# A helical minibinder against a Muribaculum DUF86 protein

The starting design was a 73-residue minibinder that laid two helices against its target, a DUF86 domain-containing protein from Muribaculum.

Target sequence: MREAIRDRERLLHIDEAIERLLDGSKSRIDEIREGSLEYYGIVKLLEIIGEAVYKLTSDFRDSHAETPWRQIERMRHVLVHGYYTVRYDFIKEVIETDIPILKSQIQKYLSEFD

Starting binder: SELEEFQKAIEAYEDASWDVLEEAMEEVEEAEEEGEEEEGLSEEELSKLFIAIFKEQRALRQEYVALKEAENQ

On the binder's first helix, D15, D19 and E22 formed salt bridges with target R74, and W18 lay against target R74, M75 and V78. On the second, F50 and F54 met a hydrophobic patch around target M75 and F90, while R58 paired with target E93 and D98. All structures and outcomes here were computed by a prediction model, and binding was never measured.

## Step 1: L21→I and F50→M

Binder L21 grazed target V78, and F50 rested against target M75, V78, V86 and F90. Predicted binding was greatly improved, making this variant the current lead. I21 still only grazed V78, while M50 kept V86 and F90. Flexible methionine may have fitted the patch better than a rigid ring, but neither edit was tested alone.

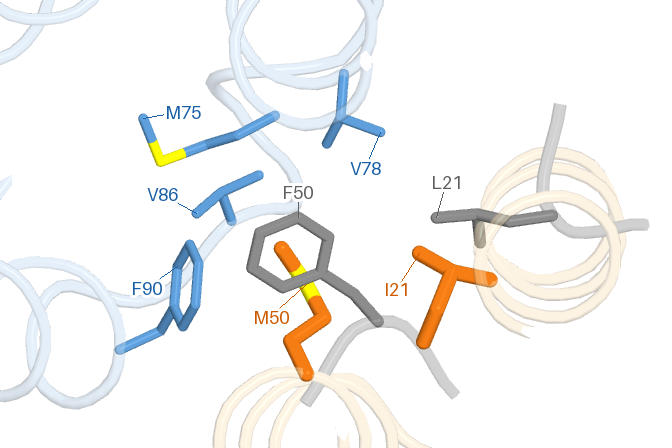
F50→M and L21→I near target M75, V78, V86 and F90, with old side chains gray, new ones orange and target residues blue. Here and below, any dashes link polar atoms that lie close in one sampled model; the discussion ignores those that don't recur across predictions.

## Step 2: D19→S and I51→W

Binder D19 paired with target R74, and I51 touched target F90 and E93. Predicted affinity decreased sharply, so both edits were dropped. S19 offered R74 only a hydrogen bond, and W51 lost F90. Either the missing charge or the bulky ring could have been responsible.

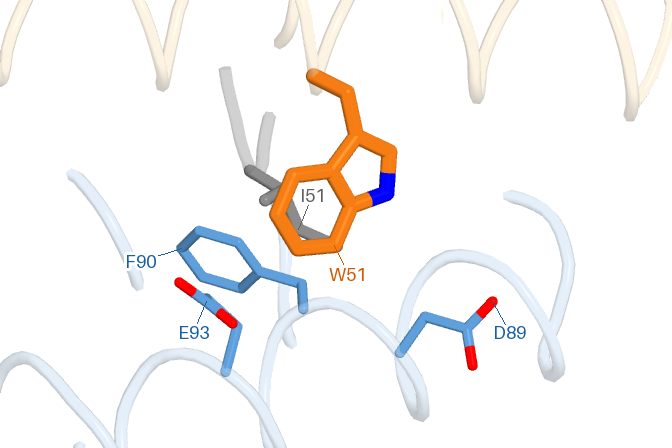
I51→W near target D89, F90 and E93.

## Step 3: E29→A

Binder E29 brushed target H81 and G82. Predicted binding was unchanged, and the current lead stood. Alanine made no lasting contact, suggesting that the glutamate had contributed little in this design.

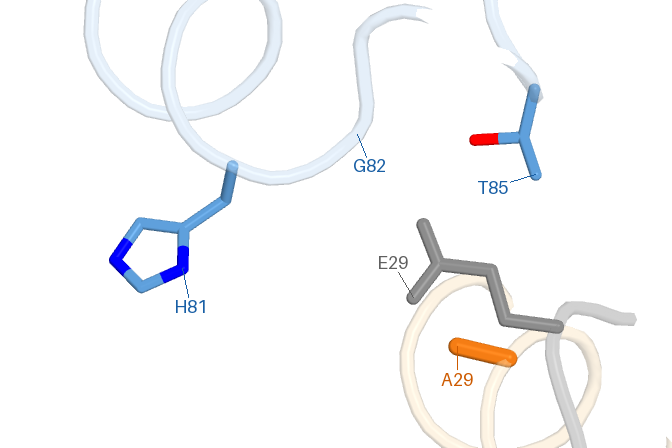
E29→A near target H81, G82 and T85.

## Step 4: Q7→N and D19→E

Binder Q7 leaned on target A65, and D19 bridged to target R74. Computed binding went down, and the pair was discarded. Both new residues made only faint contact with those partners. Each edit preserved chemistry but altered length, so reach probably mattered at one or both sites.

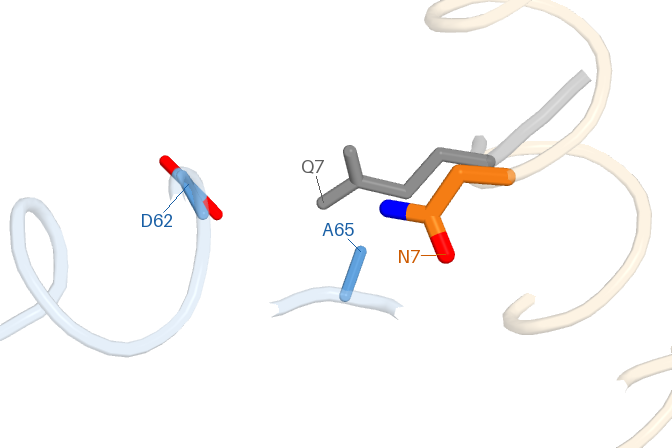
Q7→N near target D62 and A65.

## Step 5: M25→P and K68→E

Binder M25 lay against target V78 and G82, while K68 skimmed target S63 and E66. The variant was predicted to bind far worse and was set aside. The model could not place it reliably. Proline may have disrupted the first helix, or the new glutamate may have repelled target E66.

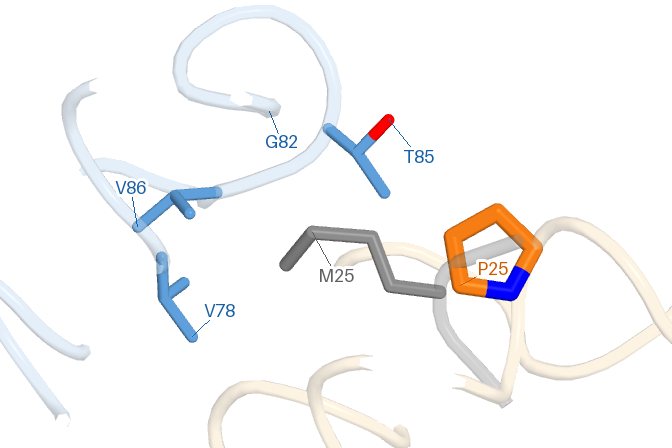
M25→P near target V78, G82, T85 and V86, with the variant laid onto the earlier design's pose.

## Step 6: E14→F, V28→E and E29→I

Binder E14 touched target R70 and hydrogen-bonded to the backbone of target Q71. V28 had no stable partner, and E29 lightly met target H81 and G82. Predicted binding was unchanged, and none was kept. F14 lay against Q71, E28 grazed target T85, and I29 found no steady partner. E14's hydrogen bond seemed dispensable, although opposing effects could have cancelled.

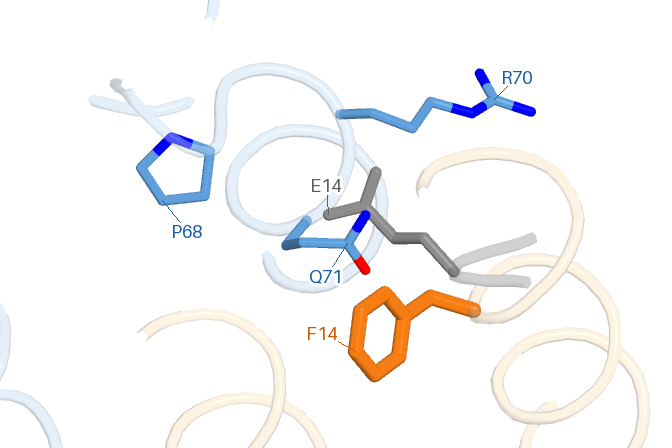
E14→F near target P68, R70 and Q71.

## Step 7: E29→K and R61→K

Binder E29 sat loosely by target H81 and G82. R61 hydrogen-bonded to the backbone of target A65 and touched target E66 and P68. Predicted affinity held level, leaving the current lead in place. K29 only brushed target Y84, while K61 reproduced the arginine's contacts, probably because it too is long, positive and a hydrogen-bond donor.

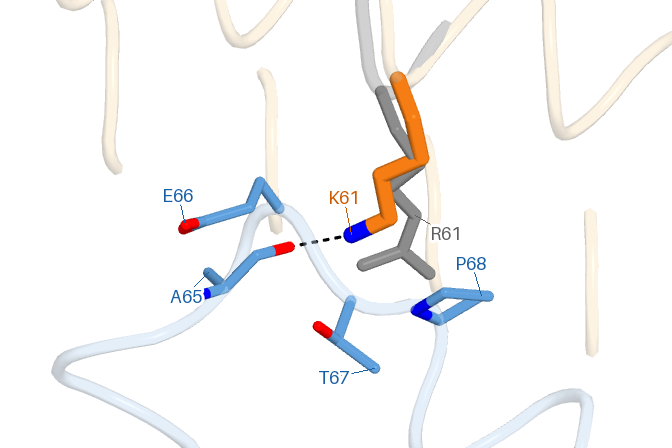
R61→K near target A65, E66, T67 and P68.

## Step 8: M25→Q

Binder M25 rested against target V78 and G82. Predicted affinity increased, and this design became the current lead. Q25 hydrogen-bonded to the backbone of both residues and to target T85, and also touched target H81. Where this target helix gave way to a loop, an amide could apparently satisfy polar groups that methionine merely covered.

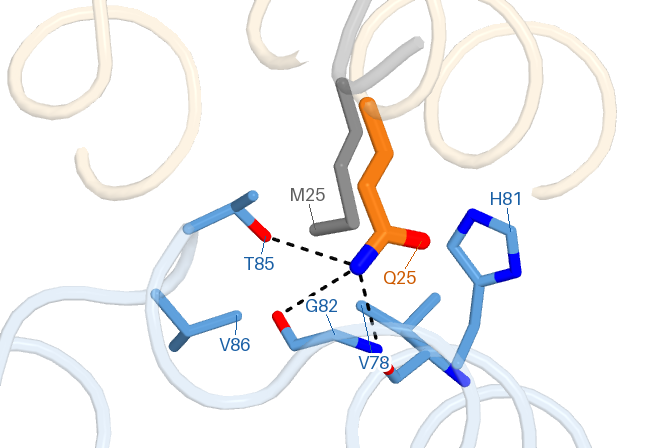
M25→Q near target V78, H81, G82, T85 and V86.

## Step 9: W18→F

Binder W18 hydrogen-bonded to target Q71 and lay against Q71, R74, M75 and V78. Predicted binding was reduced, so tryptophan stayed. F18 touched the same residues but lost the bond to Q71. Its smaller ring, which lacks tryptophan's NH donor, was the likely cause.

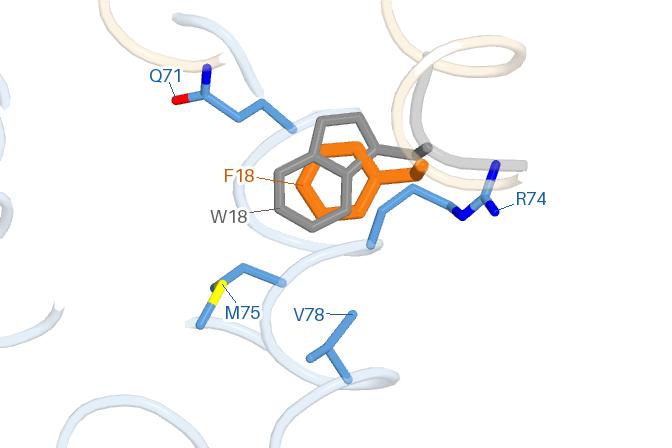
W18→F near target Q71, R74, M75 and V78.

## Step 10: E22→R

Binder E22 made a salt bridge with target R74 and a hydrogen bond with target H77. Computed binding went down steeply, and the edit was rejected. R22 held no lasting contact. Reversing the charge probably turned attraction to R74 into repulsion.

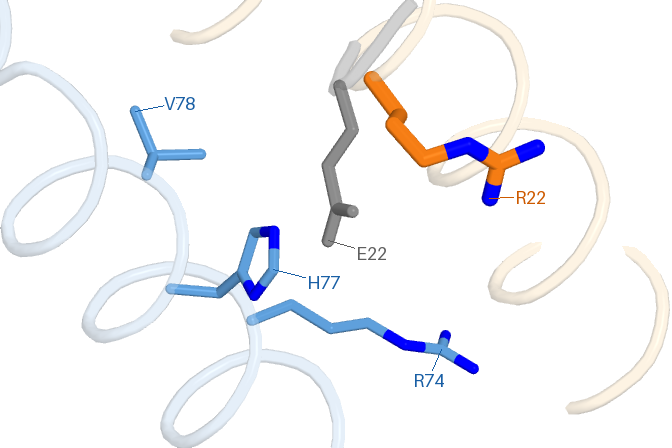
E22→R near target R74, H77 and V78.

## Step 11: E29→I, E39→G and E43→P

By now binder E29 hydrogen-bonded to target H81 and Y84 and touched T85. E39, in the binder's loop, had no steady partner, and E43 met target T85 and R87. This variant was predicted to bind better and became the current lead. I29 lay against H81 and T85, P43 kept its predecessor's partners, and G39 stayed clear. Binder E26 gained a hydrogen bond to target H81, and binder E44 a salt bridge to target R87. Glycine may have eased the turn and proline steadied the start of the second helix, but individual contributions were not resolved.

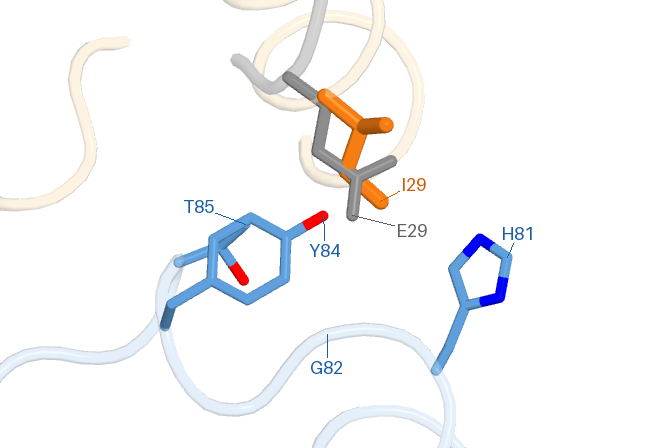
E29→I near target H81, G82, Y84 and T85.

## Step 12: I10→V and E32→L

Binder I10 had no stable target contact, and E32 only grazed target Y84. Predicted affinity decreased greatly, and neither edit was retained. No trustworthy pose emerged, a result these sparse contacts did not explain.

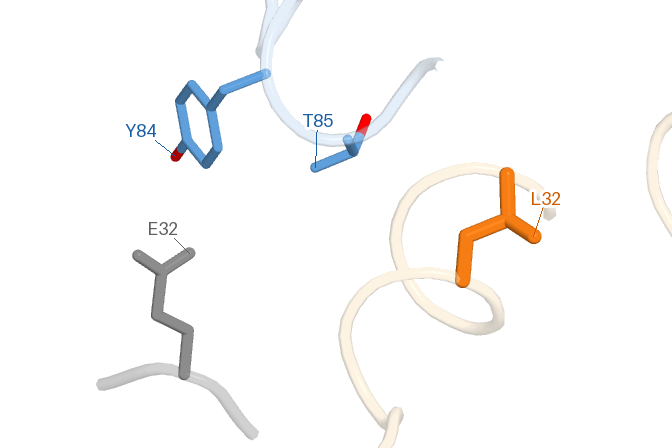
E32→L near target Y84 and T85, with the variant laid onto the earlier design's pose.

## Step 13: L3→A, W18→F and G40→A

Binder L3 and G40 had no regular target partners, while W18 hydrogen-bonded to target Q71 and covered R74, M75 and V78. Computed binding went down, and the current lead remained. Neither alanine engaged the target, and F18 again lacked the hydrogen bond, making it the likeliest cause.

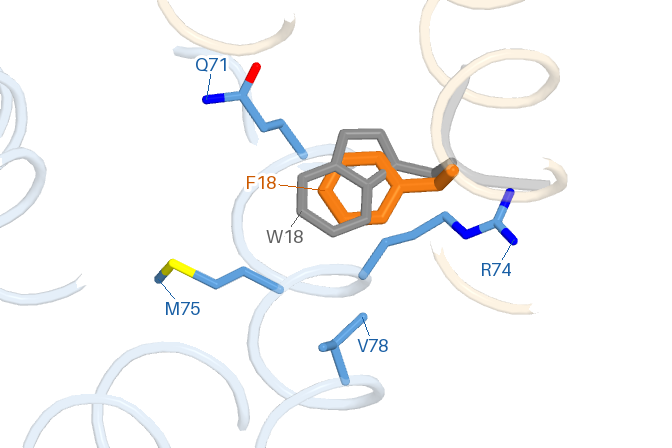
W18→F near target Q71, R74, M75 and V78.

## Step 14: W18→F and G40→A

Binder W18 had those same contacts, and loop residue G40 had none that lasted. The pair was predicted to bind worse and was dropped. F18 lost the bond to target Q71, and A40 stayed clear, so the decline did not require L3→A.

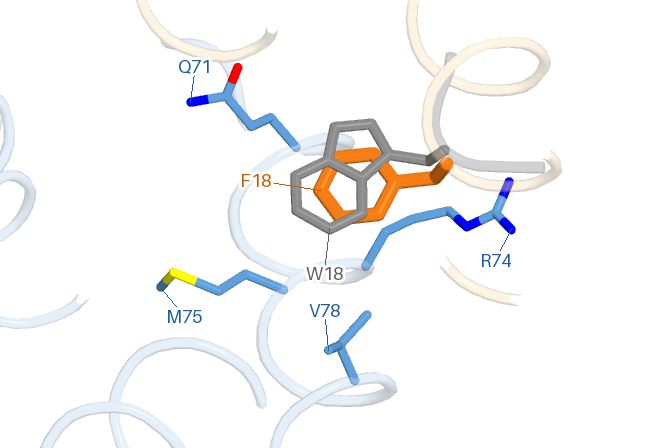
W18→F near target Q71, R74, M75 and V78.

## Step 15: W18→F

Binder W18, bonded to target Q71, was now changed alone. Predicted binding was reduced, and tryptophan was kept. F18 preserved the packing without the hydrogen bond, so this edit sufficed for a decline in both designs in which it was isolated.

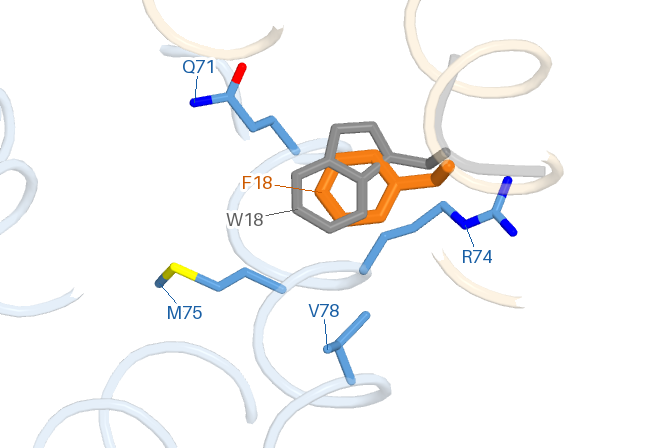
W18→F near target Q71, R74, M75 and V78.

## Step 16: S47→W and R61→Y

Binder S47 and R61 hydrogen-bonded to the backbones of target R87 and A65, respectively. Predicted affinity decreased sharply, and both edits were discarded. W47 touched target R87 and D89, and Y61 touched target E66 and P68, but both backbone bonds vanished. Aromatic bulk apparently could not replace well-placed donors, though either edit might have dominated.

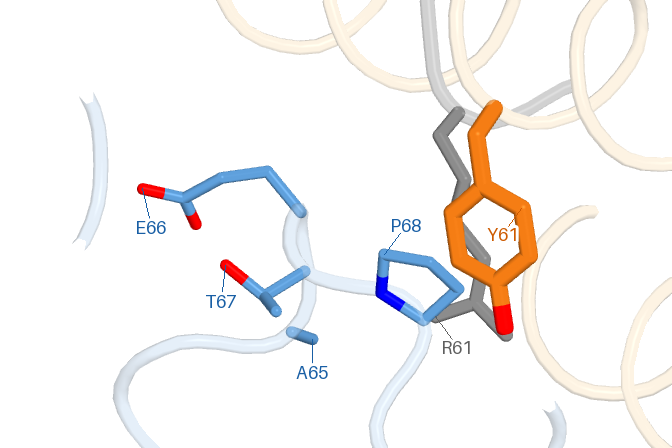
R61→Y near target A65, E66, T67 and P68.

## The final design

The best design came from step 11 and carried L21→I, M25→Q, E29→I, E39→G, E43→P and F50→M. It was predicted to bind far better than the start, with a confidently modelled interface.

Final binder: SELEEFQKAIEAYEDASWDVIEEAQEEVIEAEEEGEEEGGLSPEELSKLMIAIFKEQRALRQEYVALKEAENQ

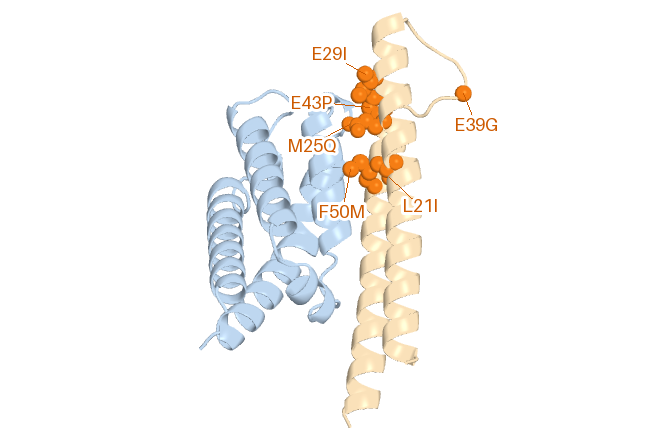
The final complex, with the target pale blue, the binder pale orange and side chains that differ from the start as orange spheres.

## What this target wants

The clearest preferences in the predictions were on the binder's first helix: tryptophan at 18 to cover target M75 and V78 while bonding to Q71, glutamate at 22 facing target R74 and H77, and glutamine at 25 for the backbone of target V78 and G82. Evidence from combined edits also favored aspartate at 19 beside target R74, methionine at 50 and isoleucine at 51 against target F90, serine at 47 by target R87, and arginine or lysine at 61 for the backbone of target A65. Binder D15, F54 and R58 held central contacts but were never varied, while position 29 tolerated diverse side chains.

The predictions argued against a positive charge at binder position 22 and phenylalanine at 18. Less certainly, they disfavored proline in the middle of the first helix and large aromatics at 47, 51 or 61.